# Substitution by substitution: a nanobody against a lactococcin 972 family bacteriocin

The target is a lactococcin 972 family bacteriocin: MKIKTLVAAAVVGVAALMPSASQAATAATGGFYWSPDGGAQSASLNDPRSGHCYTLRGTHPPFYAMNATDRTARYYSSAGCSGYRGSVAPGMSGNVTRYVKFG

The starting nanobody, numbered sequentially rather than by an antibody scheme: QVQLVESGGGLVQAGASLRLSCAASGSFSWDDILQIGWYRQAPGKQRELVAAINPRARKINYADSVKGRFTISRDRAKNMVYLQMNSLKPEDTAVYYCNFFSLIRGRFNNSWGQGTQVTVSS

Co-folded model of the target and the binder:
């Protein structure tokens, strides 16, 4: 007996109340801060858009970051935010890659 | 350096109210603060954000589990931060921590209090 058939028939027809792809309602609230070079300077994103892939400026990733937004910050190995690597919950800090998405 | 001391915790019954206070002392400027937060940690659980003020963004955020029941506020003149907790539930039982996350001379600084215990009995 093989269990290799679960092709996820993800029926995405239930879009009632799902927000559309672009929205003011899908922005995070607050600031996301990081250390771009590991030194004295800091950088920030304010009220970052949900679902948008940000490429963080800086010379030496991973960057120490503080997620002072109300959304989870997910970070990825590749440009365009592919290759999920981890997350920083709201109000928490951690080391992130260059590519970060909120939501 | 800022020092944070929480107070106002205790043992109360479900449905009660408590007001937590966080006294900030030492040398700091409110303009350096990026986030002022109340966090909590229940036994066996990870520390979680409960409520935060983000002064530069002029935003206040709450965890979904406390929205409508808890209110964060501050008194800048007295260097106090407060958490008003109404309609307390047993699941609010935790150690509550005050936290300042700051940017000082380009460096990040996290300051934590030692916490105050809140216990809500059914």

All structures and effects here are computational predictions, unconfirmed by experiment.

## 1. F101→G and S102→L

Both substitutions fall in the binder's CDR3, where F101 rests against target M66 and S102 has no stable partner. The pair is predicted to be deleterious, and no reliable binding pose emerges. Glycine removes a hydrophobic ring and loosens the backbone, a plausible cause, though S102→L may contribute. The starting nanobody remains the current lead.

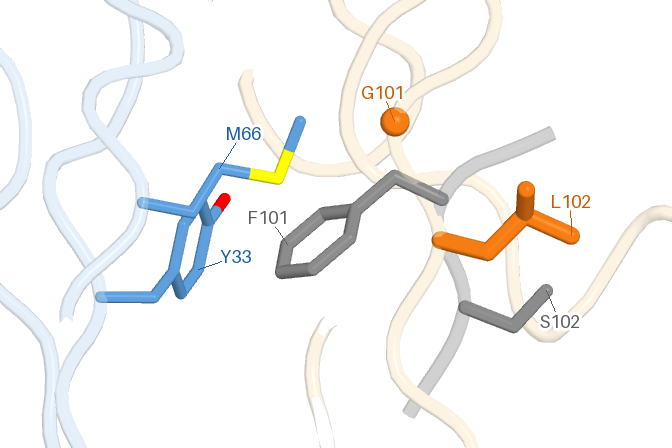
F101→G and S102→L near target Y33 and M66, with old side chains gray, new ones orange and target residues blue. Dashes in these pictures mark polar contacts in a single prediction; the text goes by what most predictions agree on, which may be fewer bonds.

## 2. L34→I

In CDR1, binder L34 lies against target Y33. Changing it to isoleucine is predicted to be neutral, so leucine stays. I34 keeps that contact while the binder shifts and its L49 meets target P90. The target's ring seems to accept either of these similarly sized aliphatic side chains.

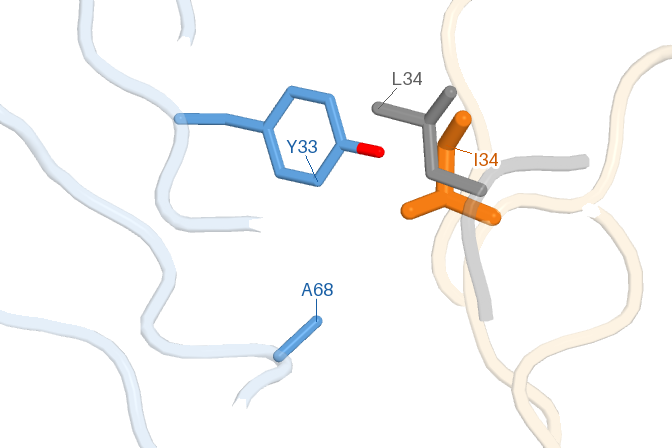
L34→I with target Y33 and A68.

## 3. A57→Y and G106→A

Binder A57 in CDR2 has no lasting contact, and G106 in CDR3 only grazes target G39 and A40. Replacing both leaves predicted binding about the same, and neither change is kept. Y57 reaches target G30, G31 and N46, and A106 settles on target A40. The contacts do not explain why this extra packing brings no gain.

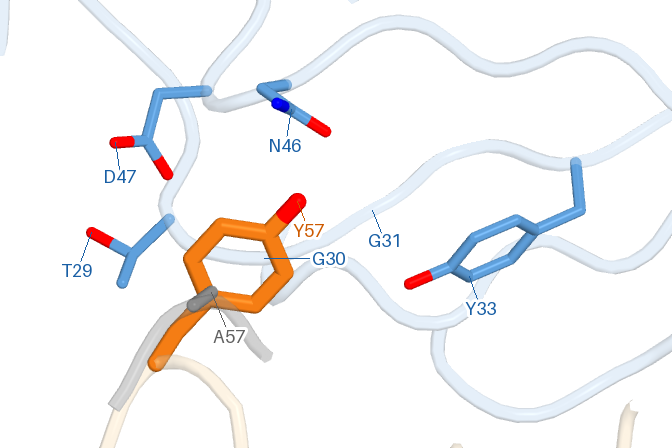
A57→Y among target G30, G31 and N46.

## 4. K59→I

The binder's CDR2 residue K59 forms a salt bridge with target D47. Isoleucine here is expected neither to help nor to hurt, and is not adopted. In a shifted pose, I59 leans on target T29, while binder L49 and R107 meet target G91 and A40, respectively. Either the salt bridge contributes little or the new packing offsets its loss.

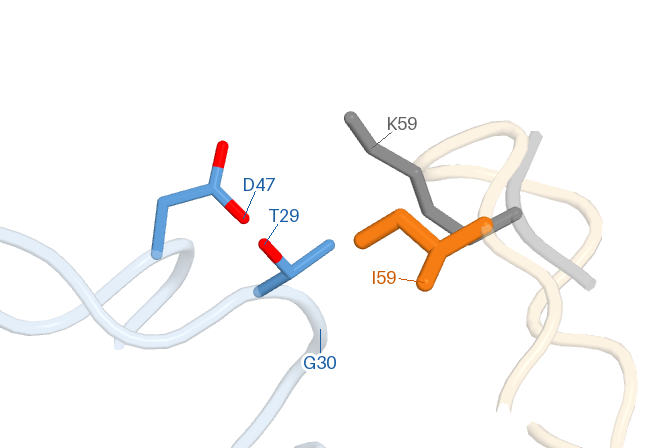
K59→I beside target T29, G30 and D47.

## 5. L34→Y and N54→S

This step changes binder L34, which touches target Y33, and CDR2 residue N54, which has no consistent partner. The variant is a poorer predicted binder and is dropped. It cannot be placed reliably on the target. Tyrosine may be too bulky for position 34, but its effect cannot be separated from the serine's.

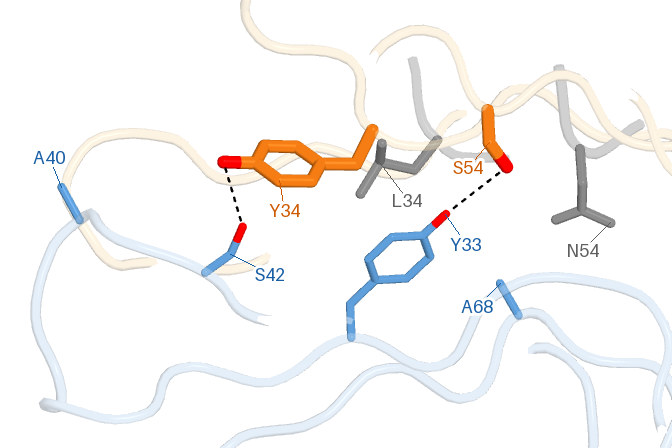
L34→Y and N54→S with target Y33, A40, S42 and A68.

## 6. F101→R and N110→K

Positive charges enter CDR3 at F101, which contacts target M66, and N110, which just brushes target S93. The predicted effect is negative, so the current lead stands. The pose is uncertain, but a charged arginine is probably a poor partner for the target's nonpolar methionine. The lysine could also play a part.

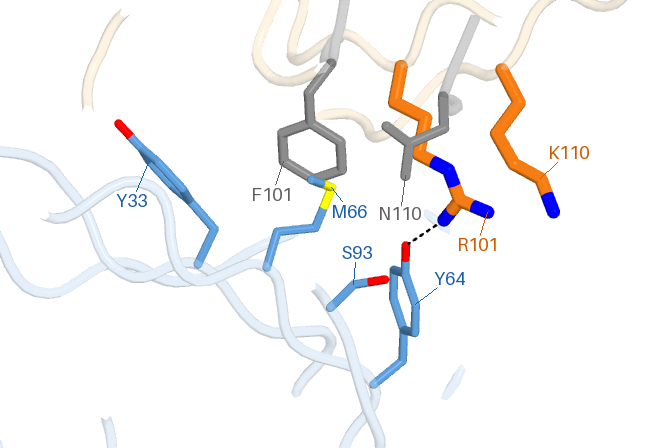
F101→R and N110→K near target Y64, M66 and S93.

## 7. L34→Y and N54→V

Tyrosine replaces binder L34 beside target Y33, now with valine at the unengaged N54. This combination is expected to hurt, yields no dependable pose and is set aside. Since the outcome matches step 5 whether position 54 is polar or hydrophobic, suspicion falls on the shared tyrosine.

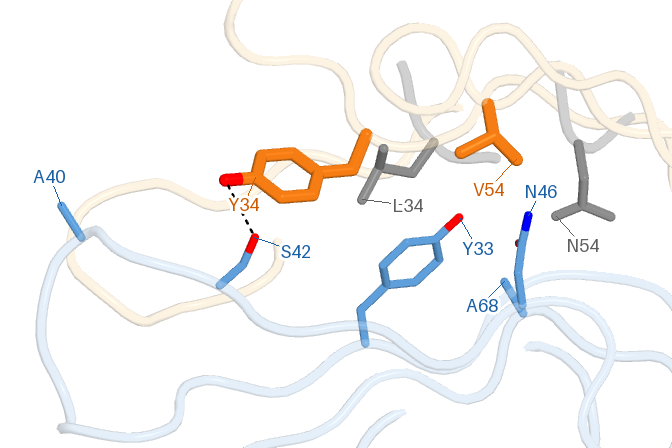
L34→Y and N54→V with target Y33, S42, N46 and A68.

## 8. L34→W and Q35→R

These CDR1 neighbours face different target residues: L34 sits on Y33, and Q35 lightly touches A68. Their replacement is predicted to be strongly deleterious and is not kept. With no trustworthy pose, the cause is open. Tryptophan's bulk, arginine's charge near a nonpolar surface, or both could be responsible.

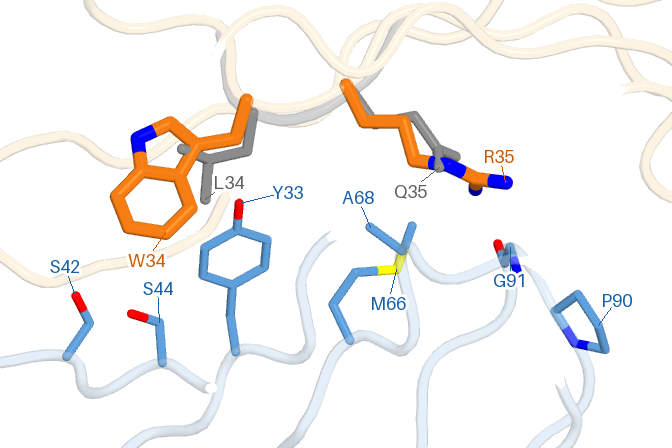
L34→W and Q35→R laid onto the earlier design's pose, near target Y33, M66 and A68.

## 9. F101→I

Only binder F101, the partner of target M66, changes here. The result is a poorer predicted binder with no well-defined pose, so phenylalanine stays. Because isoleucine is also nonpolar, hydrophobicity alone appears insufficient. The ring's reach and flat face, which pair well with methionine sulfur, probably matter.

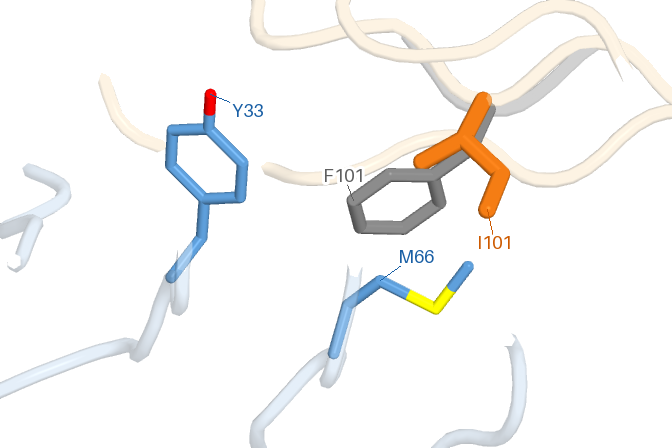
F101→I laid onto the earlier design's pose, with target Y33 and M66.

## 10. L34→F

Phenylalanine takes the place of binder L34 against target Y33. The predicted effect is strongly negative, the pose is unresolved, and leucine is retained. Aromatic rings often stack favorably, but only when space and angle allow. This single substitution supports the inference that a ring fits poorly at position 34.

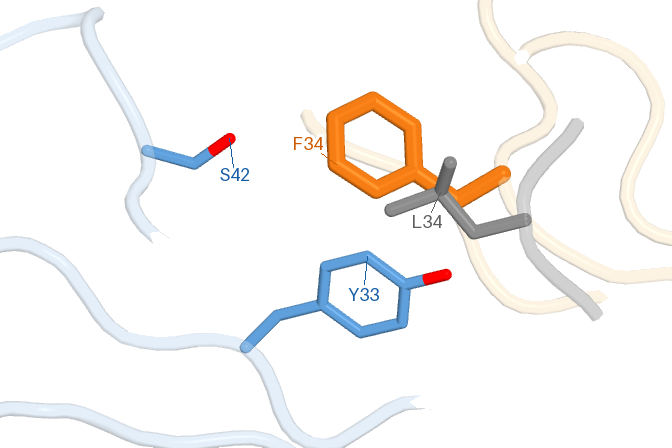
L34→F beside target Y33 and S42.

## 11. L34→P and K59→D

Binder L34 contacts target Y33, and binder K59 pairs with target D47. Substituting proline and aspartate is expected to hurt, and the current lead is unchanged. No credible pose is found. Proline may distort CDR1, and aspartate may repel target D47, but this step cannot distinguish the two.

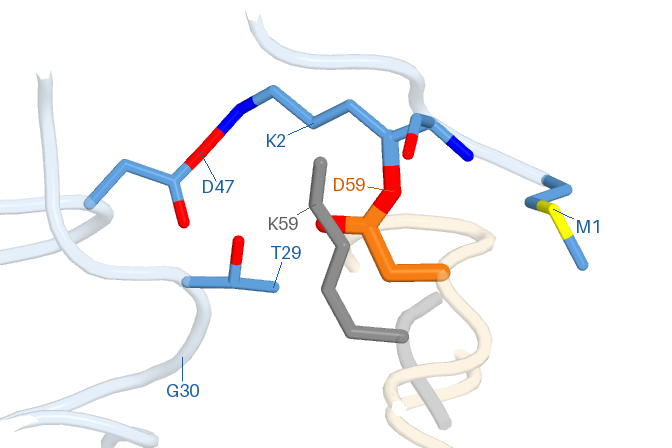
K59→D with target T29, G30 and D47.

## 12. Q35→L and N54→L

Leucines replace binder Q35, which skims target A68, and N54, which holds no steady contact. The pair is predicted to be beneficial and becomes the current lead. L35 now presses on target A68, and L54 on target A68 and T69. The binder shifts, bringing its A57 to target T29 and its R107 to target A40, while its K59 loses the salt bridge. Added nonpolar packing around target A68 likely explains the gain, though neither leucine can be credited alone.

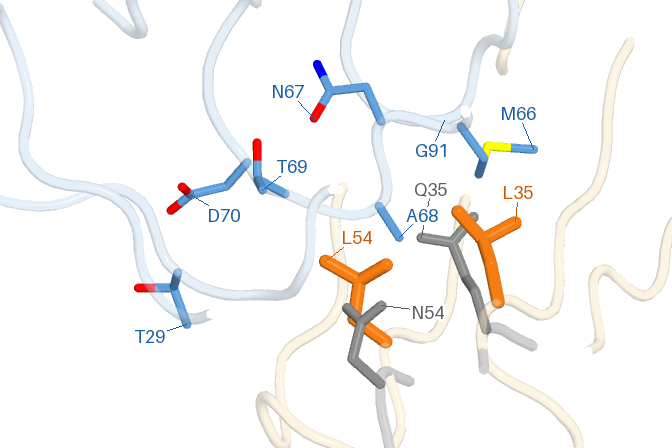
Q35→L and N54→L around target M66, A68, T69 and G91.

## 13. L54→G and A57→F

In the current lead's CDR2, L54 covers target A68 and T69, and A57 touches target T29. With glycine and phenylalanine there, the predicted effect is negative, and both are discarded. The pose moves, and neither new residue keeps a stable contact. The leucine's packing seems to be lost without compensation from the ring.

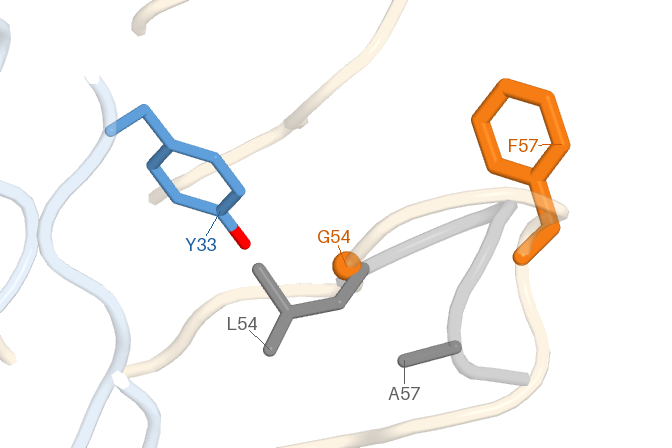
L54→G and A57→F with target Y33, the old binder laid onto the new pose.

## 14. K59→R and L103→V

Binder K59 now rests on target T29, while L103 in CDR3 scarcely reaches target S42. The double variant is a better predicted binder and takes over as the current lead. R59 lies against target D70, and V103 against target Y33 and S42. Binder F108 gains a backbone-to-backbone hydrogen bond with target A40 and contact with target Q41. The smaller valine may let CDR3 settle closer, although arginine could share the credit.

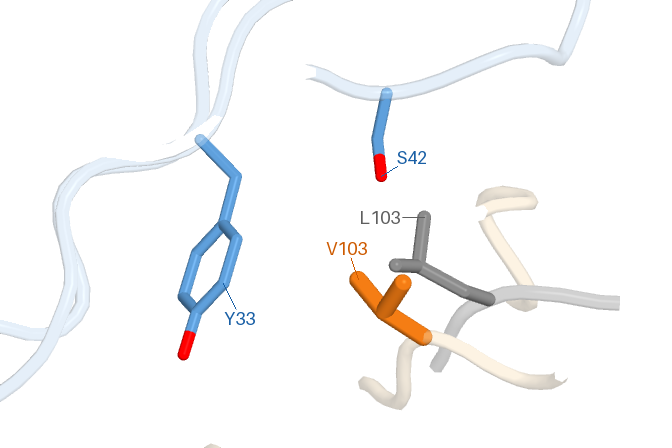
L103→V beside target Y33 and S42.

## 15. A57→L

Binder A57 offers only a methyl group to target T29. Leucine is expected to help, and it is carried forward. L57 reaches target G30 and N46. As the pose adjusts, framework Y39 meets target G91, and framework L49 trades target M92 for P90 and G91. Binder L35 leaves target G91, and binder L54 leaves target A68. The longer side chain plausibly covers backbone exposed at target G30, though the repositioning may matter as much.

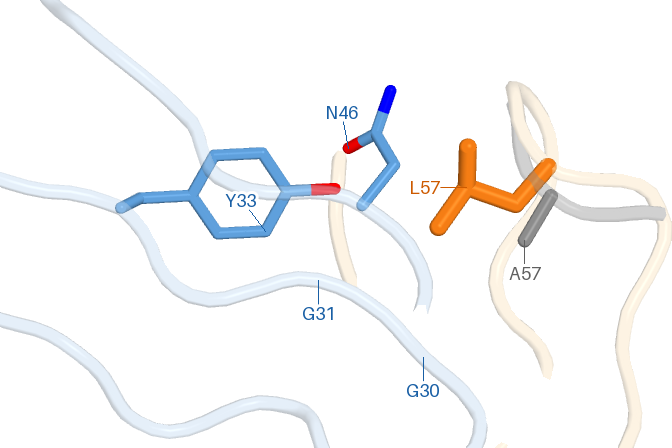
A57→L near target G30, G31 and N46, the old binder laid onto the new pose.

## 16. R59→K and F101→I

In the current lead, R59 touches target T29 and forms a salt bridge with target D47, while F101 spans target Y33 and M66. Changing both is predicted to be highly deleterious, so neither substitution survives. No reliable pose remains. Lysine preserves the charge, so step 9 makes the missing ring the likelier cause.

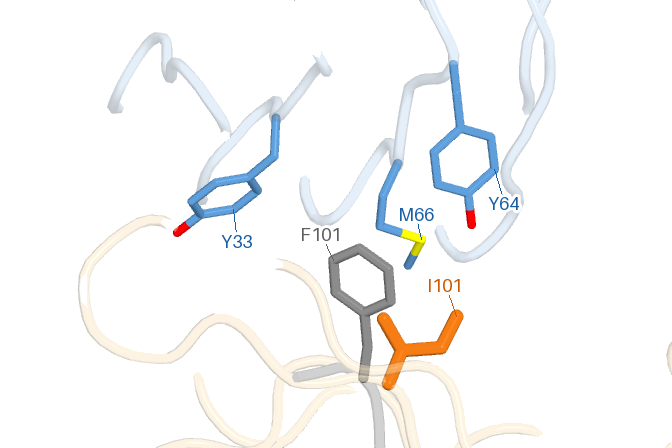
F101→I with target Y33, Y64 and M66.

## 17. F101→Y and F108→N

In CDR3, F101 contacts target Y33 and M66, and F108 nestles among target Y33, W34, S35, S42 and Y64. The variant is a far poorer predicted binder and is dropped. Y101 keeps its partners, but N108 leaves the aromatic residues, instead hydrogen bonding to target S42 and the A40 backbone. The pose shifts, and binder Y39 loses target G91 and M92. Polar bonds probably cannot replace the buried F108 ring, though the tyrosine's effect is not isolated.

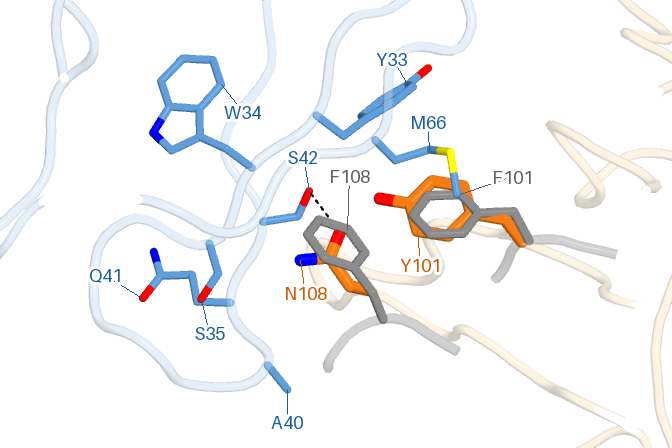
F101→Y and F108→N among target Y33, W34, A40, S42 and M66.

## 18. L54→F and R59→I

Binder L54 now sits on target G30, and binder R59 engages target T29 and D47. These substitutions are expected to hurt greatly, leaving the current lead in place. F54 moves to target A68, P90 and G91, while I59 only grazes target D70. Binder L35 and L49 lose their contacts with the residues F54 now covers. The ring may displace useful packing, compounded by the loss of the salt bridge.

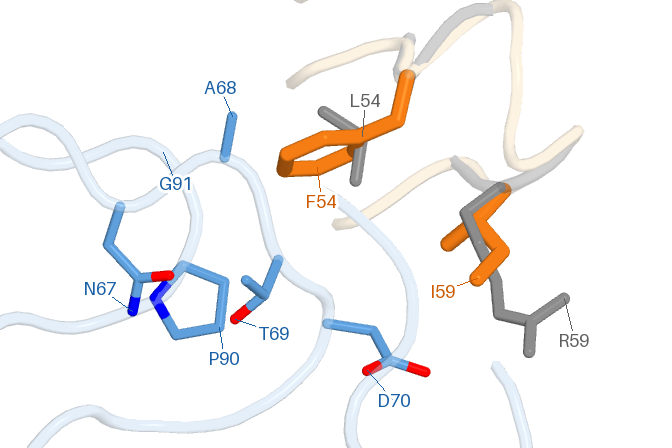
L54→F and R59→I near target A68, D70, P90 and G91, the old binder laid onto the new pose.

## The final design and what the target favors

The best design comes from step 15 and carries Q35→L, N54→L, A57→L, K59→R and L103→V. It is a far better predicted binder than the start, with a confidently modelled interface.

Its sequence: QVQLVESGGGLVQAGASLRLSCAASGSFSWDDILLIGWYRQAPGKQRELVAAILPRLRRINYADSVKGRFTISRDRAKNMVYLQMNSLKPEDTAVYYCNFFSVIRGRFNNSWGQGTQVTVSS

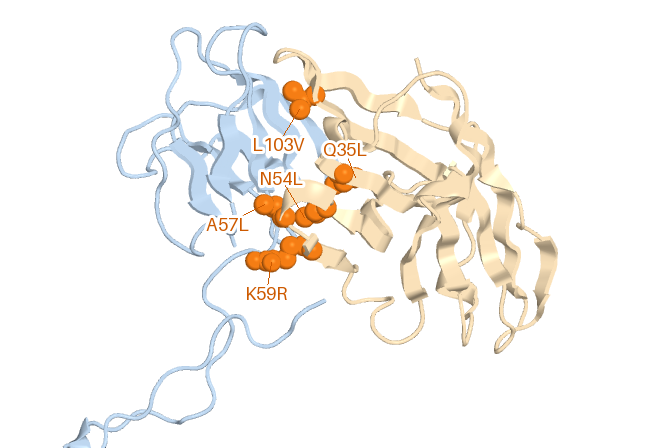
The final complex, with the target pale blue, the binder pale orange and side chains that differ from the start as orange spheres.

The predictions favor phenylalanine at binder positions 101 and 108, against the target surface around Y33, W34, Y64 and M66. Binder position 34 suits a medium aliphatic side chain, leucine or isoleucine, on target Y33.

Around this core, they favor leucine at binder position 35 for target A68, and at 54 and 57 near target G30, with framework Y39 and L49 covering target P90 to M92. Binder R59, modelled pairing with target D47, and V103 are favored together, although step 4 suggests that a salt bridge there is not always needed. Binder N61 and N110 add hydrogen bonds to the target's T29 backbone and Y64, respectively.

The predictions argue against an aromatic ring at binder position 34 and against removing the ring at 101. On weaker evidence from paired substitutions, they also disfavor proline at 34, glycine or phenylalanine at 54, aspartate at 59 and asparagine at 108.